User: What surface does my antibody Fv cover on this bacterial VOC family protein?

Target: MAQFRFCYFTPLYDETVAFYRDGMGFPLIESWDRHADDRGSLFQAASGIIEVIVRPQGPSSHLWDDRPPQGACMVIEVADVDDTHRRCVARKLPVTQPLTNQSWGHRSFCVREPNGLTLYLFSELSRPLA

Starting Fv: VH: QVQLKQSDAELVKPGASVKISCKASGYKYNFGIAHWVKQKPEQGLDWIGYIELLYGQIKYNEKFKDKVTLTADKSSSTASMHLNSLTSEDSAVYFCKRQFVLLKYWGQGTTLTVSS VL: DILMTQSHKFMSTSVGDRVSITCKASQDIDDLLAWYQQKPGRSPKVLIYSASKRYTGVPDRFTGSGSGTDFTLTISNVQSEDLTDYFCQQDYPDPETFGVGTKLELK

This is the structural model for those sequences.
């Protein structure tokens, strides 16, 4: 089955990998480490893949803008958002929106990863409250 | 290698205020959080609160919220704790603890003595 | 606030022995518990995180176990440098709380 992959370059590779692997607990699917500026990792995030790559140095560094992605967030369904939230708080990840029952049928919270991207983590409410 | 350096021991009078600082070196970027912990002899450890260094979130233990103000300065990689209206009950060793995800680094501690 | 109880303030042991230090949480904290070692005049040093995972550089004679409310730090083949203080700490919910510690002493 084809899978969506969101890929970005980061000057904060080790920190970003630790965020997904150790902070979020997302399974590492694949990684490579050929040399200091040729490293990457793929993480399973629900039905999709998040790919994080060392930002290239030298002549090719202009291939990607240094500014973090803007106007976007990653919406990720998890099986148990309460457990996910407990672990994120214990890991002291930057929660930017507290765990809340939303009027649109989600129980959700937001965290921010080291490069400034927002993750919106949710589980479906089994039945909307009146 | 990450190293945390806290400010020197302080001897102060009751009613005064004090600032205890914690500077990190060996970090390339200021991520994670800075916790503060109080230790009195034979009373164990009390968690005071934390400040998140990148986005500025602060959390206080309710028992310290009127005693303590936490700040951080990204440009100097320094977290600071301000203690007000000091009494003899504030005499303790104060630790900073820097946490990034599962990694935890402790400062050497700062001894505060409040004496008339 | 979650009360972390270490029932023994002092425990006596001999070099080479196996010792277990216990910690009980007043409510279910899953595996969100850390163990620390603290030598006199020094800062705490993390040994175990997530109840059972050894921190980098910690000798394999230190083992953490348990989940829920009952947790154990086991030291096999006790060394003379291990004769010091040990604390448990719960990581969530806030406020984080610590056990009062257990001092491991030479018999």
């Amino acid at each position: 089955m084809a899978q969506f992959r969101f890929c970005y370059f980061t000057p904060l590779y080790d920190e970003t990998v630790a965020f997904y692997r150790d902070g979020m607990g997302f399974p590492l699917i694949e990684s490579w480490d050929r040399h200091a500026d040729d490293r990457g990792s793929l993480f399973q995030a629900a039905s999709g893949i998040i790919e994080v790559i060392v930002r290239p140095q030298g002549p090719s560094s202009h291939l990607w803008d240094d500014r973090p992605p803007q106007g976007a967030c990653m919406v990720i369904e998890v099986a148990d958002v309460d457990d996910t939230h407990r672990r994120c708080v214990a890991r002291k990840l930057p929660v930017t929106q507290p765990l809340t029952n939303q009027s649109w049928g989600h129980r959700s919270f937001c965290v921010r990863e080291p490069n400034g991207l927002t993750l919106y983590l949710f589980s479906e409410l089994s039945r909307p409250l009146a | 290698q990450v190293q945390l350096k806290q400010s020197d021991a302080e001897l102060v009078k009751p009613g005064a205020s004090v600032k205890i600082s914690c500077k990190a070196s060996g970090y390339k970027y200021n991520f994670g959080i800075a916790h503060w912990v109080k230790q009195k002899p034979e009373q164990g450890l009390d968690w005071i609160g934390y400040i998140e260094l990148l986005y500025g979130q602060i959390k206080y233990n309710e028992k310290f919220k009127d005693k303590v103000t936490l700040t951080a300065d990204k440009s100097s990689s320094t977290a600071s704790m301000h203690l007000n209206s000091l009494t003899s009950e504030d005499s303790a060793v104060y630790f900073c603890k820097r946490q990034f995800v599962l990694l935890k680094y402790w400062g050497q501690g700062t001894t505060l003595t409040v004496s008339s | 606030d979650i009360l972390m109880t270490q029932s023994h303030k002092f425990m006596s042991t001999s070099v080479g022995d196996r010792v277990s230090i216990t910690c009980k949480a007043s409510q279910d904290i899953d595996d969100l518990l850390a163990w620390y070692q603290q030598k006199p005049g020094r800062s705490p040093k993390v040994l175990i995180y997530s109840a059972s995972k050894r921190y980098t550089g910690v000798p394999d004679r230190f083992t953490g176990s348990g989940s829920g409310t009952d947790f154990t730090l086991t030291i096999s083949n006790v060394q003379s440098e291990d004769l010091t203080d040990y604390f448990c700490q719960q990581d969530y919910p806030d406020p984080e709380t610590f056990g009062v510690g257990t001092k491991l002493e030479l018999k």

Advisor: It covers helices and loops around target Glu15, Asp22 and Arg86 through Pro94. Every structure and effect here is computed, with no experimental confirmation. Binder residues are marked heavy or light, and the rest are the target's. Numbering is sequential along each chain. Each trial is compared with the parent sequence, the best design so far.

User: Is light p.Leu32Met worth making?

Advisor: Not for binding; no change is expected. Leucine rests on Ala90, while methionine lies against Arg86 and Arg87, apparently an even trade. Leucine stays.

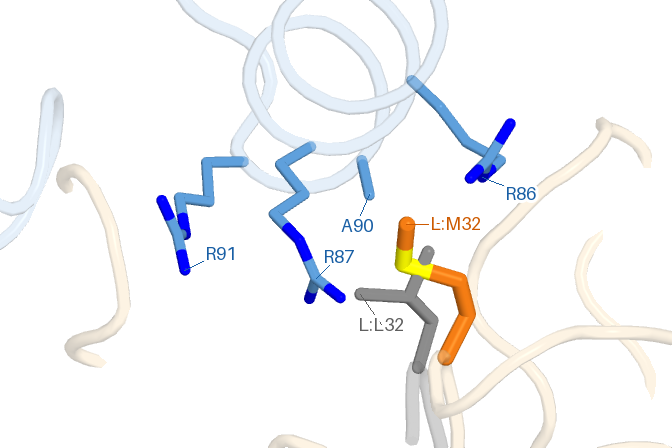
Light p.Leu32Met, with the old side chain gray, the new one orange, and target Arg86, Arg87, Ala90 and Arg91 blue. Only one of the repeated predictions is pictured each time, with dashes for its possible hydrogen bonds; the discussion ignores those that don't recur across predictions.

User: Does heavy p.Asn30Thr strengthen the binder's hold?

Advisor: Yes, predicted binding strengthens. Asparagine has no steady contact, whereas threonine's backbone hydrogen-bonds to Glu15. Heavy Val101 also gains Arg91, while heavy Tyr29 and heavy Phe31 leave Leu12, so the loop may settle differently. The replacement is kept.

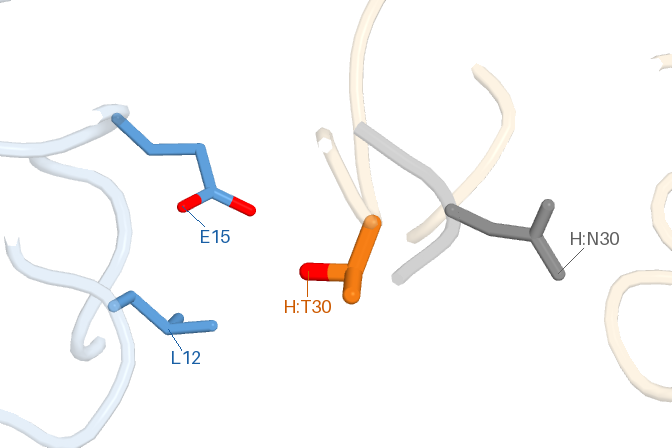
Heavy p.Asn30Thr with target Leu12 and Glu15.

User: Is light p.Asp30Tyr expected to increase affinity?

Advisor: Yes, an increase is expected. Aspartate forms a salt bridge with Arg86 but sits near the like-charged Asp83. Tyrosine lies against Arg86, probably preserving contact without that repulsion. It joins the parent sequence.

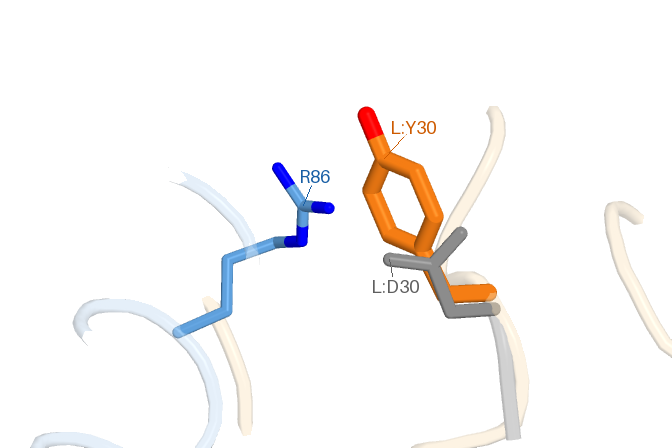
Light p.Asp30Tyr with target Arg86.

User: Is heavy p.Leu102Tyr + light p.Tyr30Trp worth it?

Advisor: Probably not; binding is predicted to fall sharply. In the parent sequence, heavy Leu102 touches Arg91 and light Tyr30 touches Arg86. The bulkier variant cannot be placed reliably, and neither replacement can be blamed alone. Both are dropped.

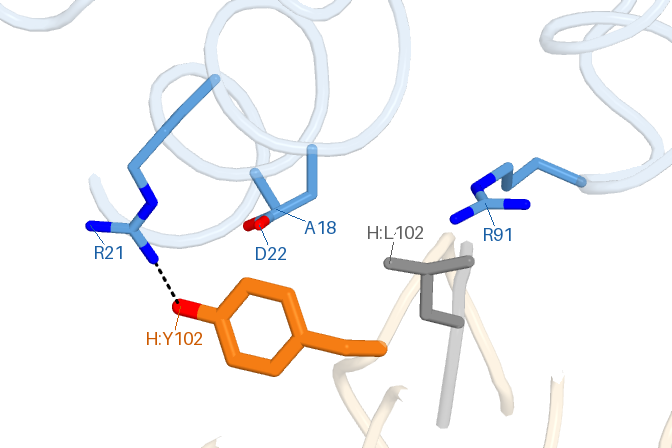
Heavy p.Leu102Tyr with target Ala18, Arg21, Asp22 and Arg91.

User: Does heavy p.Tyr55Val tighten the hold?

Advisor: No, modelled binding gets much weaker. This CDR-H2 tyrosine lies against Pro94 and Arg112 and hydrogen-bonds to the backbone of Glu113, Pro114 and Gly116. The valine variant has no trustworthy bound structure, leaving the cause unclear. Tyrosine stays.

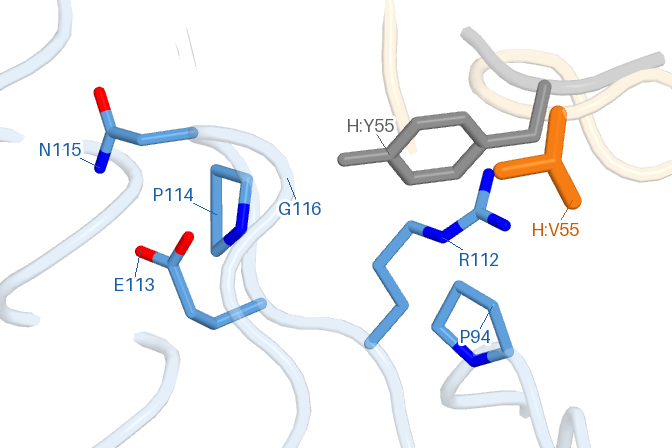
Heavy p.Tyr55Val laid onto the parent sequence's pose, with target Pro94 and Arg112 through Gly116.

User: Should heavy p.Ile33Thr raise affinity?

Advisor: Yes, a large increase is expected. Both residues touch Lys92 from CDR-H1, and heavy Gln57 now reaches Pro94. A smaller, polar side chain may fit better beside the charged lysine. Threonine is carried forward.

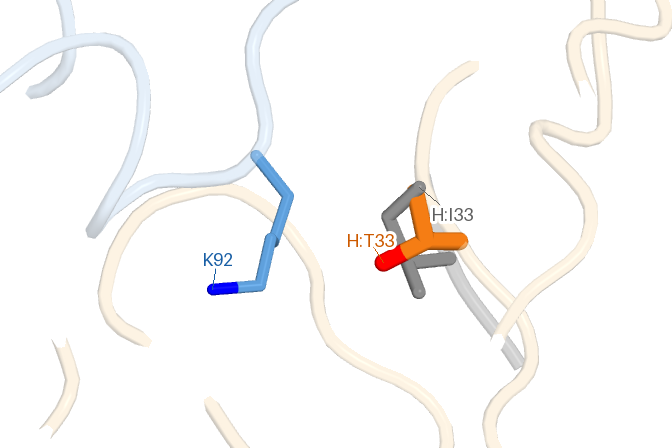
Heavy p.Ile33Thr with target Lys92.

User: I'm considering heavy p.Thr33Leu. Worth it?

Advisor: Probably not; a steep fall in binding is predicted. Leucine still touches Lys92, but heavy Thr30 loses its backbone bond to Glu15, and heavy Phe31 leaves Phe19 and Leu93. The extra bulk may displace the loop. Threonine stays.

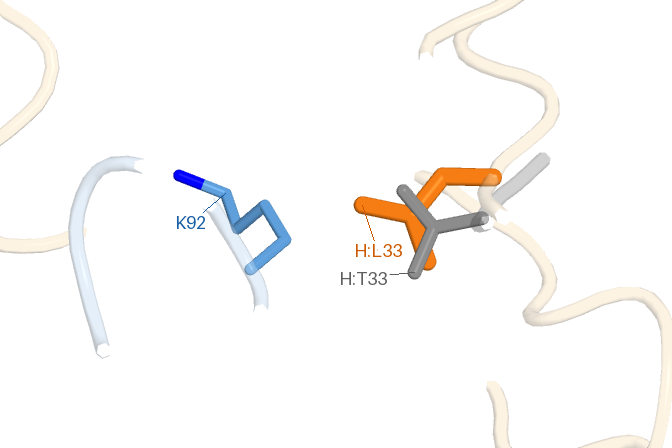
Heavy p.Thr33Leu with target Lys92.

User: Does heavy p.Gln99Tyr + light p.Asp94Phe strengthen binding?

Advisor: No, predicted binding is far weaker. Heavy position 99 trades a hydrogen bond to the Ala90 backbone for contact with Lys92, while light position 94 trades its Lys92 salt bridge for contact with Val89. Other heavy-chain contacts with Glu15, Arg91 and Lys92 also go. This trial cannot separate the replacements, and neither is kept.

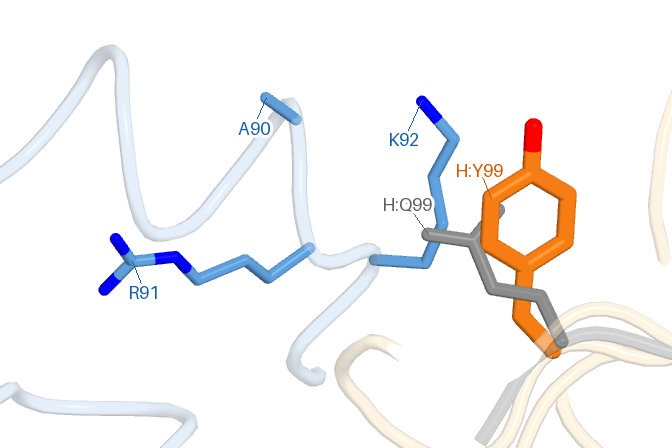
Heavy p.Gln99Tyr with target Ala90, Arg91 and Lys92.

User: Is higher affinity expected from heavy p.Tyr29Ser?

Advisor: No; no change is expected. Serine keeps tyrosine's contact with Glu15 and adds a hydrogen bond, but heavy Thr30 loses its backbone bond to that glutamate. The effects may cancel, and the parent sequence stands.

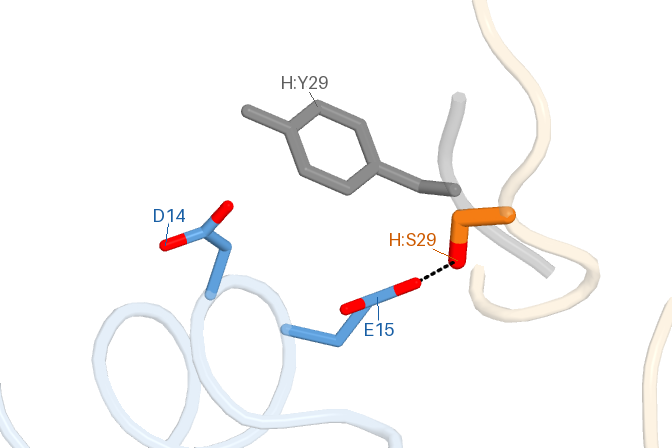
Heavy p.Tyr29Ser with target Asp14 and Glu15.

User: Is light p.Asp94Phe worthwhile alone?

Advisor: Not for binding, which is predicted to stay level. Phenylalanine gives up the Lys92 salt bridge but rests against Val89 and Lys92, perhaps compensating. This suggests the earlier pair's fall comes from heavy p.Gln99Tyr, alone or in combination. Aspartate stays.

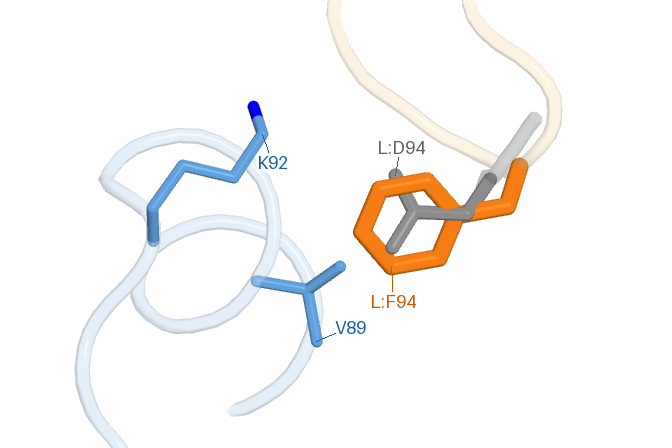
Light p.Asp94Phe with target Val89 and Lys92.

User: Does heavy p.Leu54Met + light p.Tyr30Glu improve the hold?

Advisor: No, computed binding weakens. Methionine touches Pro114 just as leucine does. Glutamate exchanges tyrosine's packing against Arg86 for salt bridges to Arg86 and Arg87, but returns negative charge near Asp83. That repulsion is a plausible cause, though not isolated. Both are dropped.

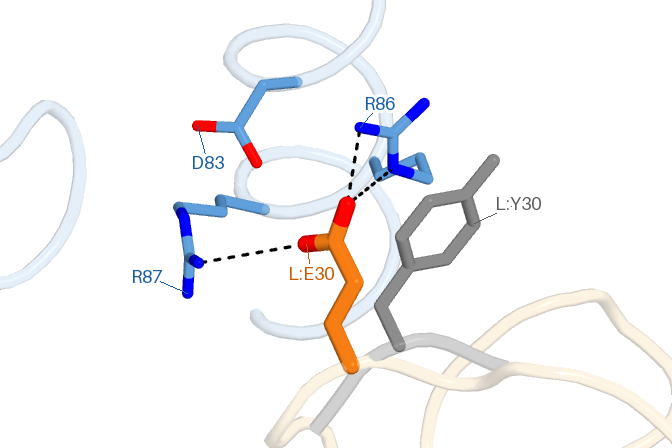
Light p.Tyr30Glu with target Asp83, Arg86 and Arg87.

User: Should affinity rise with heavy p.Tyr55Phe?

Advisor: No; it is expected to stay about the same. Phenylalanine loses the hydrogen bonds to the backbone of Glu113, Pro114 and Gly116 yet touches all three, plus Pro94 and Arg112. The hydroxyl seems dispensable, but tyrosine stays.

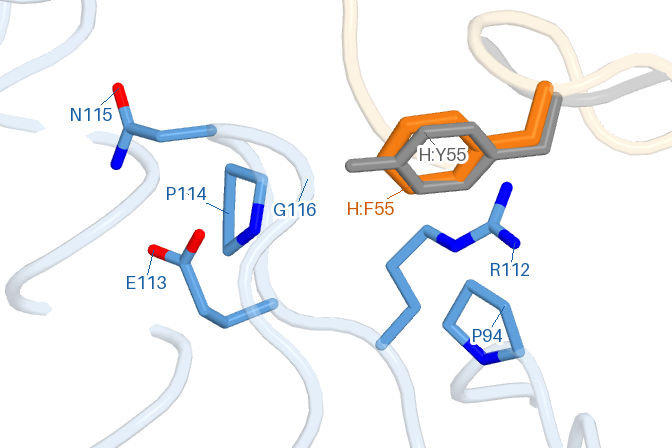
Heavy p.Tyr55Phe with target Pro94 and Arg112 through Gly116.

User: What about heavy p.Val101Ile + light p.Asp91Asn? Worth it?

Advisor: Probably, yes. A gain in binding is predicted. Isoleucine keeps valine's contacts with Ala18, Asp22 and Arg91. Asparagine only grazes Ala90 and Lys92, where aspartate has packing and a backbone hydrogen bond, respectively. These contacts don't explain the gain or show which replacement provides it. Both are carried forward.

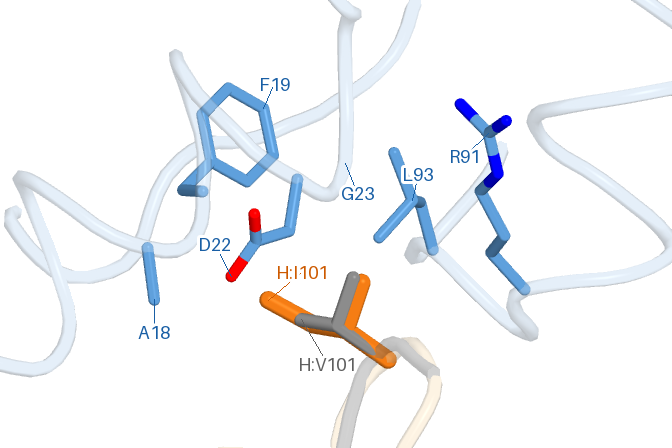
Heavy p.Val101Ile with target Ala18, Phe19, Asp22, Gly23, Arg91 and Leu93.

User: Does heavy p.Thr33Ile strengthen binding in this background?

Advisor: No, modelled binding gets weaker. Isoleucine still touches Lys92, and heavy Ile101 gains Gly23, but heavy Phe31 leaves Phe19, while heavy Glu52 and heavy Gln57 leave Pro94. Again, a larger residue seems to unsettle nearby contacts. Threonine stays.

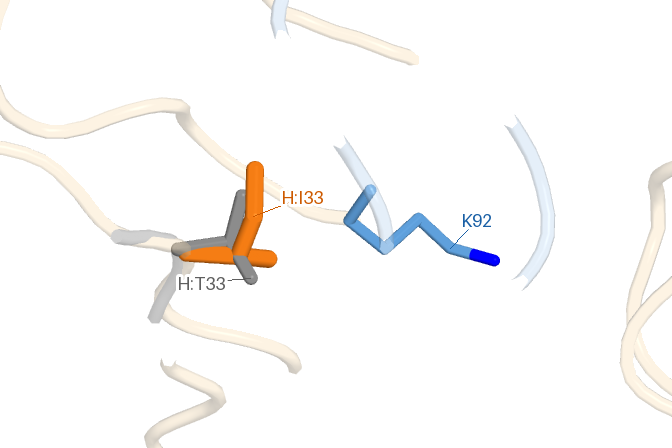
Heavy p.Thr33Ile with target Lys92.

User: Is heavy p.His35Tyr expected to increase affinity?

Advisor: No; a decrease is expected. Either ring touches Lys92, but light Asp94 loses its salt bridge there and light Tyr30 its hydrogen bond to Arg86, although light Tyr92 gains His85. The larger ring may crowd the lysine's surroundings. Histidine stays.

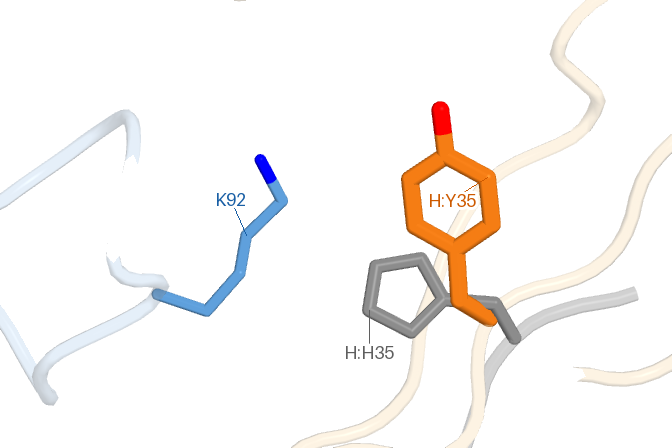
Heavy p.His35Tyr with target Lys92.

User: Would heavy p.Tyr55Thr be worth making?

Advisor: Not for binding; no change is predicted. Threonine only brushes Pro94, giving up Arg112 and the bonds to the target backbone. Heavy Gln57 loses Pro94 and Val95, and light Tyr30 its Arg86 hydrogen bond. The contacts don't explain why threonine is tolerated when valine, in an earlier parent sequence, is not. Tyrosine stays.

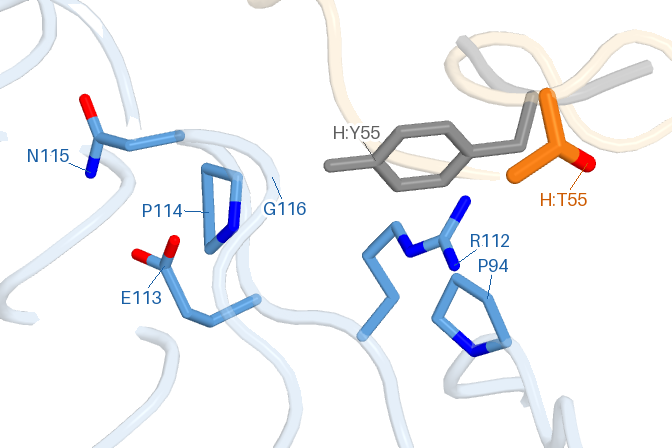
Heavy p.Tyr55Thr with target Pro94 and Arg112 through Gly116.

User: Does heavy p.Tyr55Ile + heavy p.Gln57Glu strengthen the hold?

Advisor: No, predicted binding stays roughly where it is. Isoleucine touches Pro94 and Thr96, leaving the Arg112 stretch. Glutamate loses glutamine's Pro94 contact and Val95 backbone bond. Heavy Tyr29 and heavy Thr30 release Glu15, perhaps offset by heavy Lys28 reaching Pro11 and Leu12 and heavy Leu54 reaching Pro94. Neither replacement is kept.

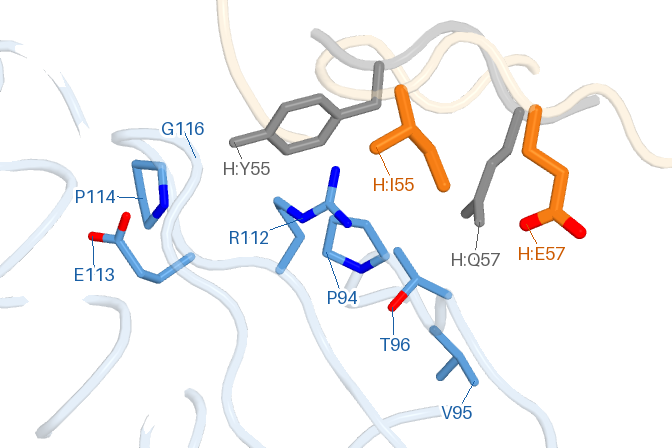
Heavy p.Tyr55Ile + heavy p.Gln57Glu with target Pro94, Val95, Thr96 and Arg112.

User: Which design is best overall, and what does this target want?

Advisor: The best carries heavy p.Asn30Thr + heavy p.Ile33Thr + heavy p.Val101Ile + light p.Asp30Tyr + light p.Asp91Asn. It is predicted to bind far better than the starting Fv, with a confidently modelled interface.

Final Fv: VH: QVQLKQSDAELVKPGASVKISCKASGYKYTFGTAHWVKQKPEQGLDWIGYIELLYGQIKYNEKFKDKVTLTADKSSSTASMHLNSLTSEDSAVYFCKRQFILLKYWGQGTTLTVSS VL: DILMTQSHKFMSTSVGDRVSITCKASQDIYDLLAWYQQKPGRSPKVLIYSASKRYTGVPDRFTGSGSGTDFTLTISNVQSEDLTDYFCQQNYPDPETFGVGTKLELK

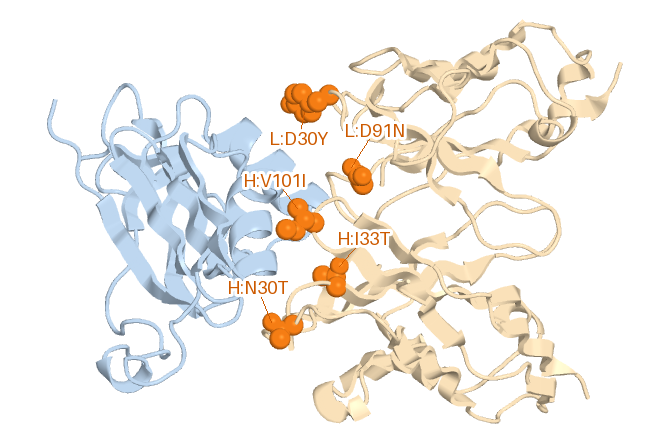
The whole final complex, target pale blue and binder pale orange, with side chains that differ from the start as orange spheres.

The predictions favor surrounding target Lys92 without crowding it: small, polar heavy Thr33 sits alongside heavy His35, heavy Tyr50 and heavy Gln99, with salt bridges from light Glu96 and the replaceable light Asp94. They also favor heavy Thr30 hydrogen-bonding to Glu15, and neutral, aromatic light Tyr30 against Arg86. Hydrophobic heavy Phe31 covers Phe19 and Leu93, while heavy Ile101 and heavy Leu102 meet Arg91, the isoleucine being supported only together with light Asn91.

Heavy position 29 tolerates serine, and heavy position 55 accepts several side chains, though valine fares badly. The predictions argue against leucine or isoleucine at heavy 33 and tyrosine at heavy 35 or, probably, heavy 99. Paired replacements also suggest caution with an acid at light 30, and with enlarging light 30 and heavy 102 together.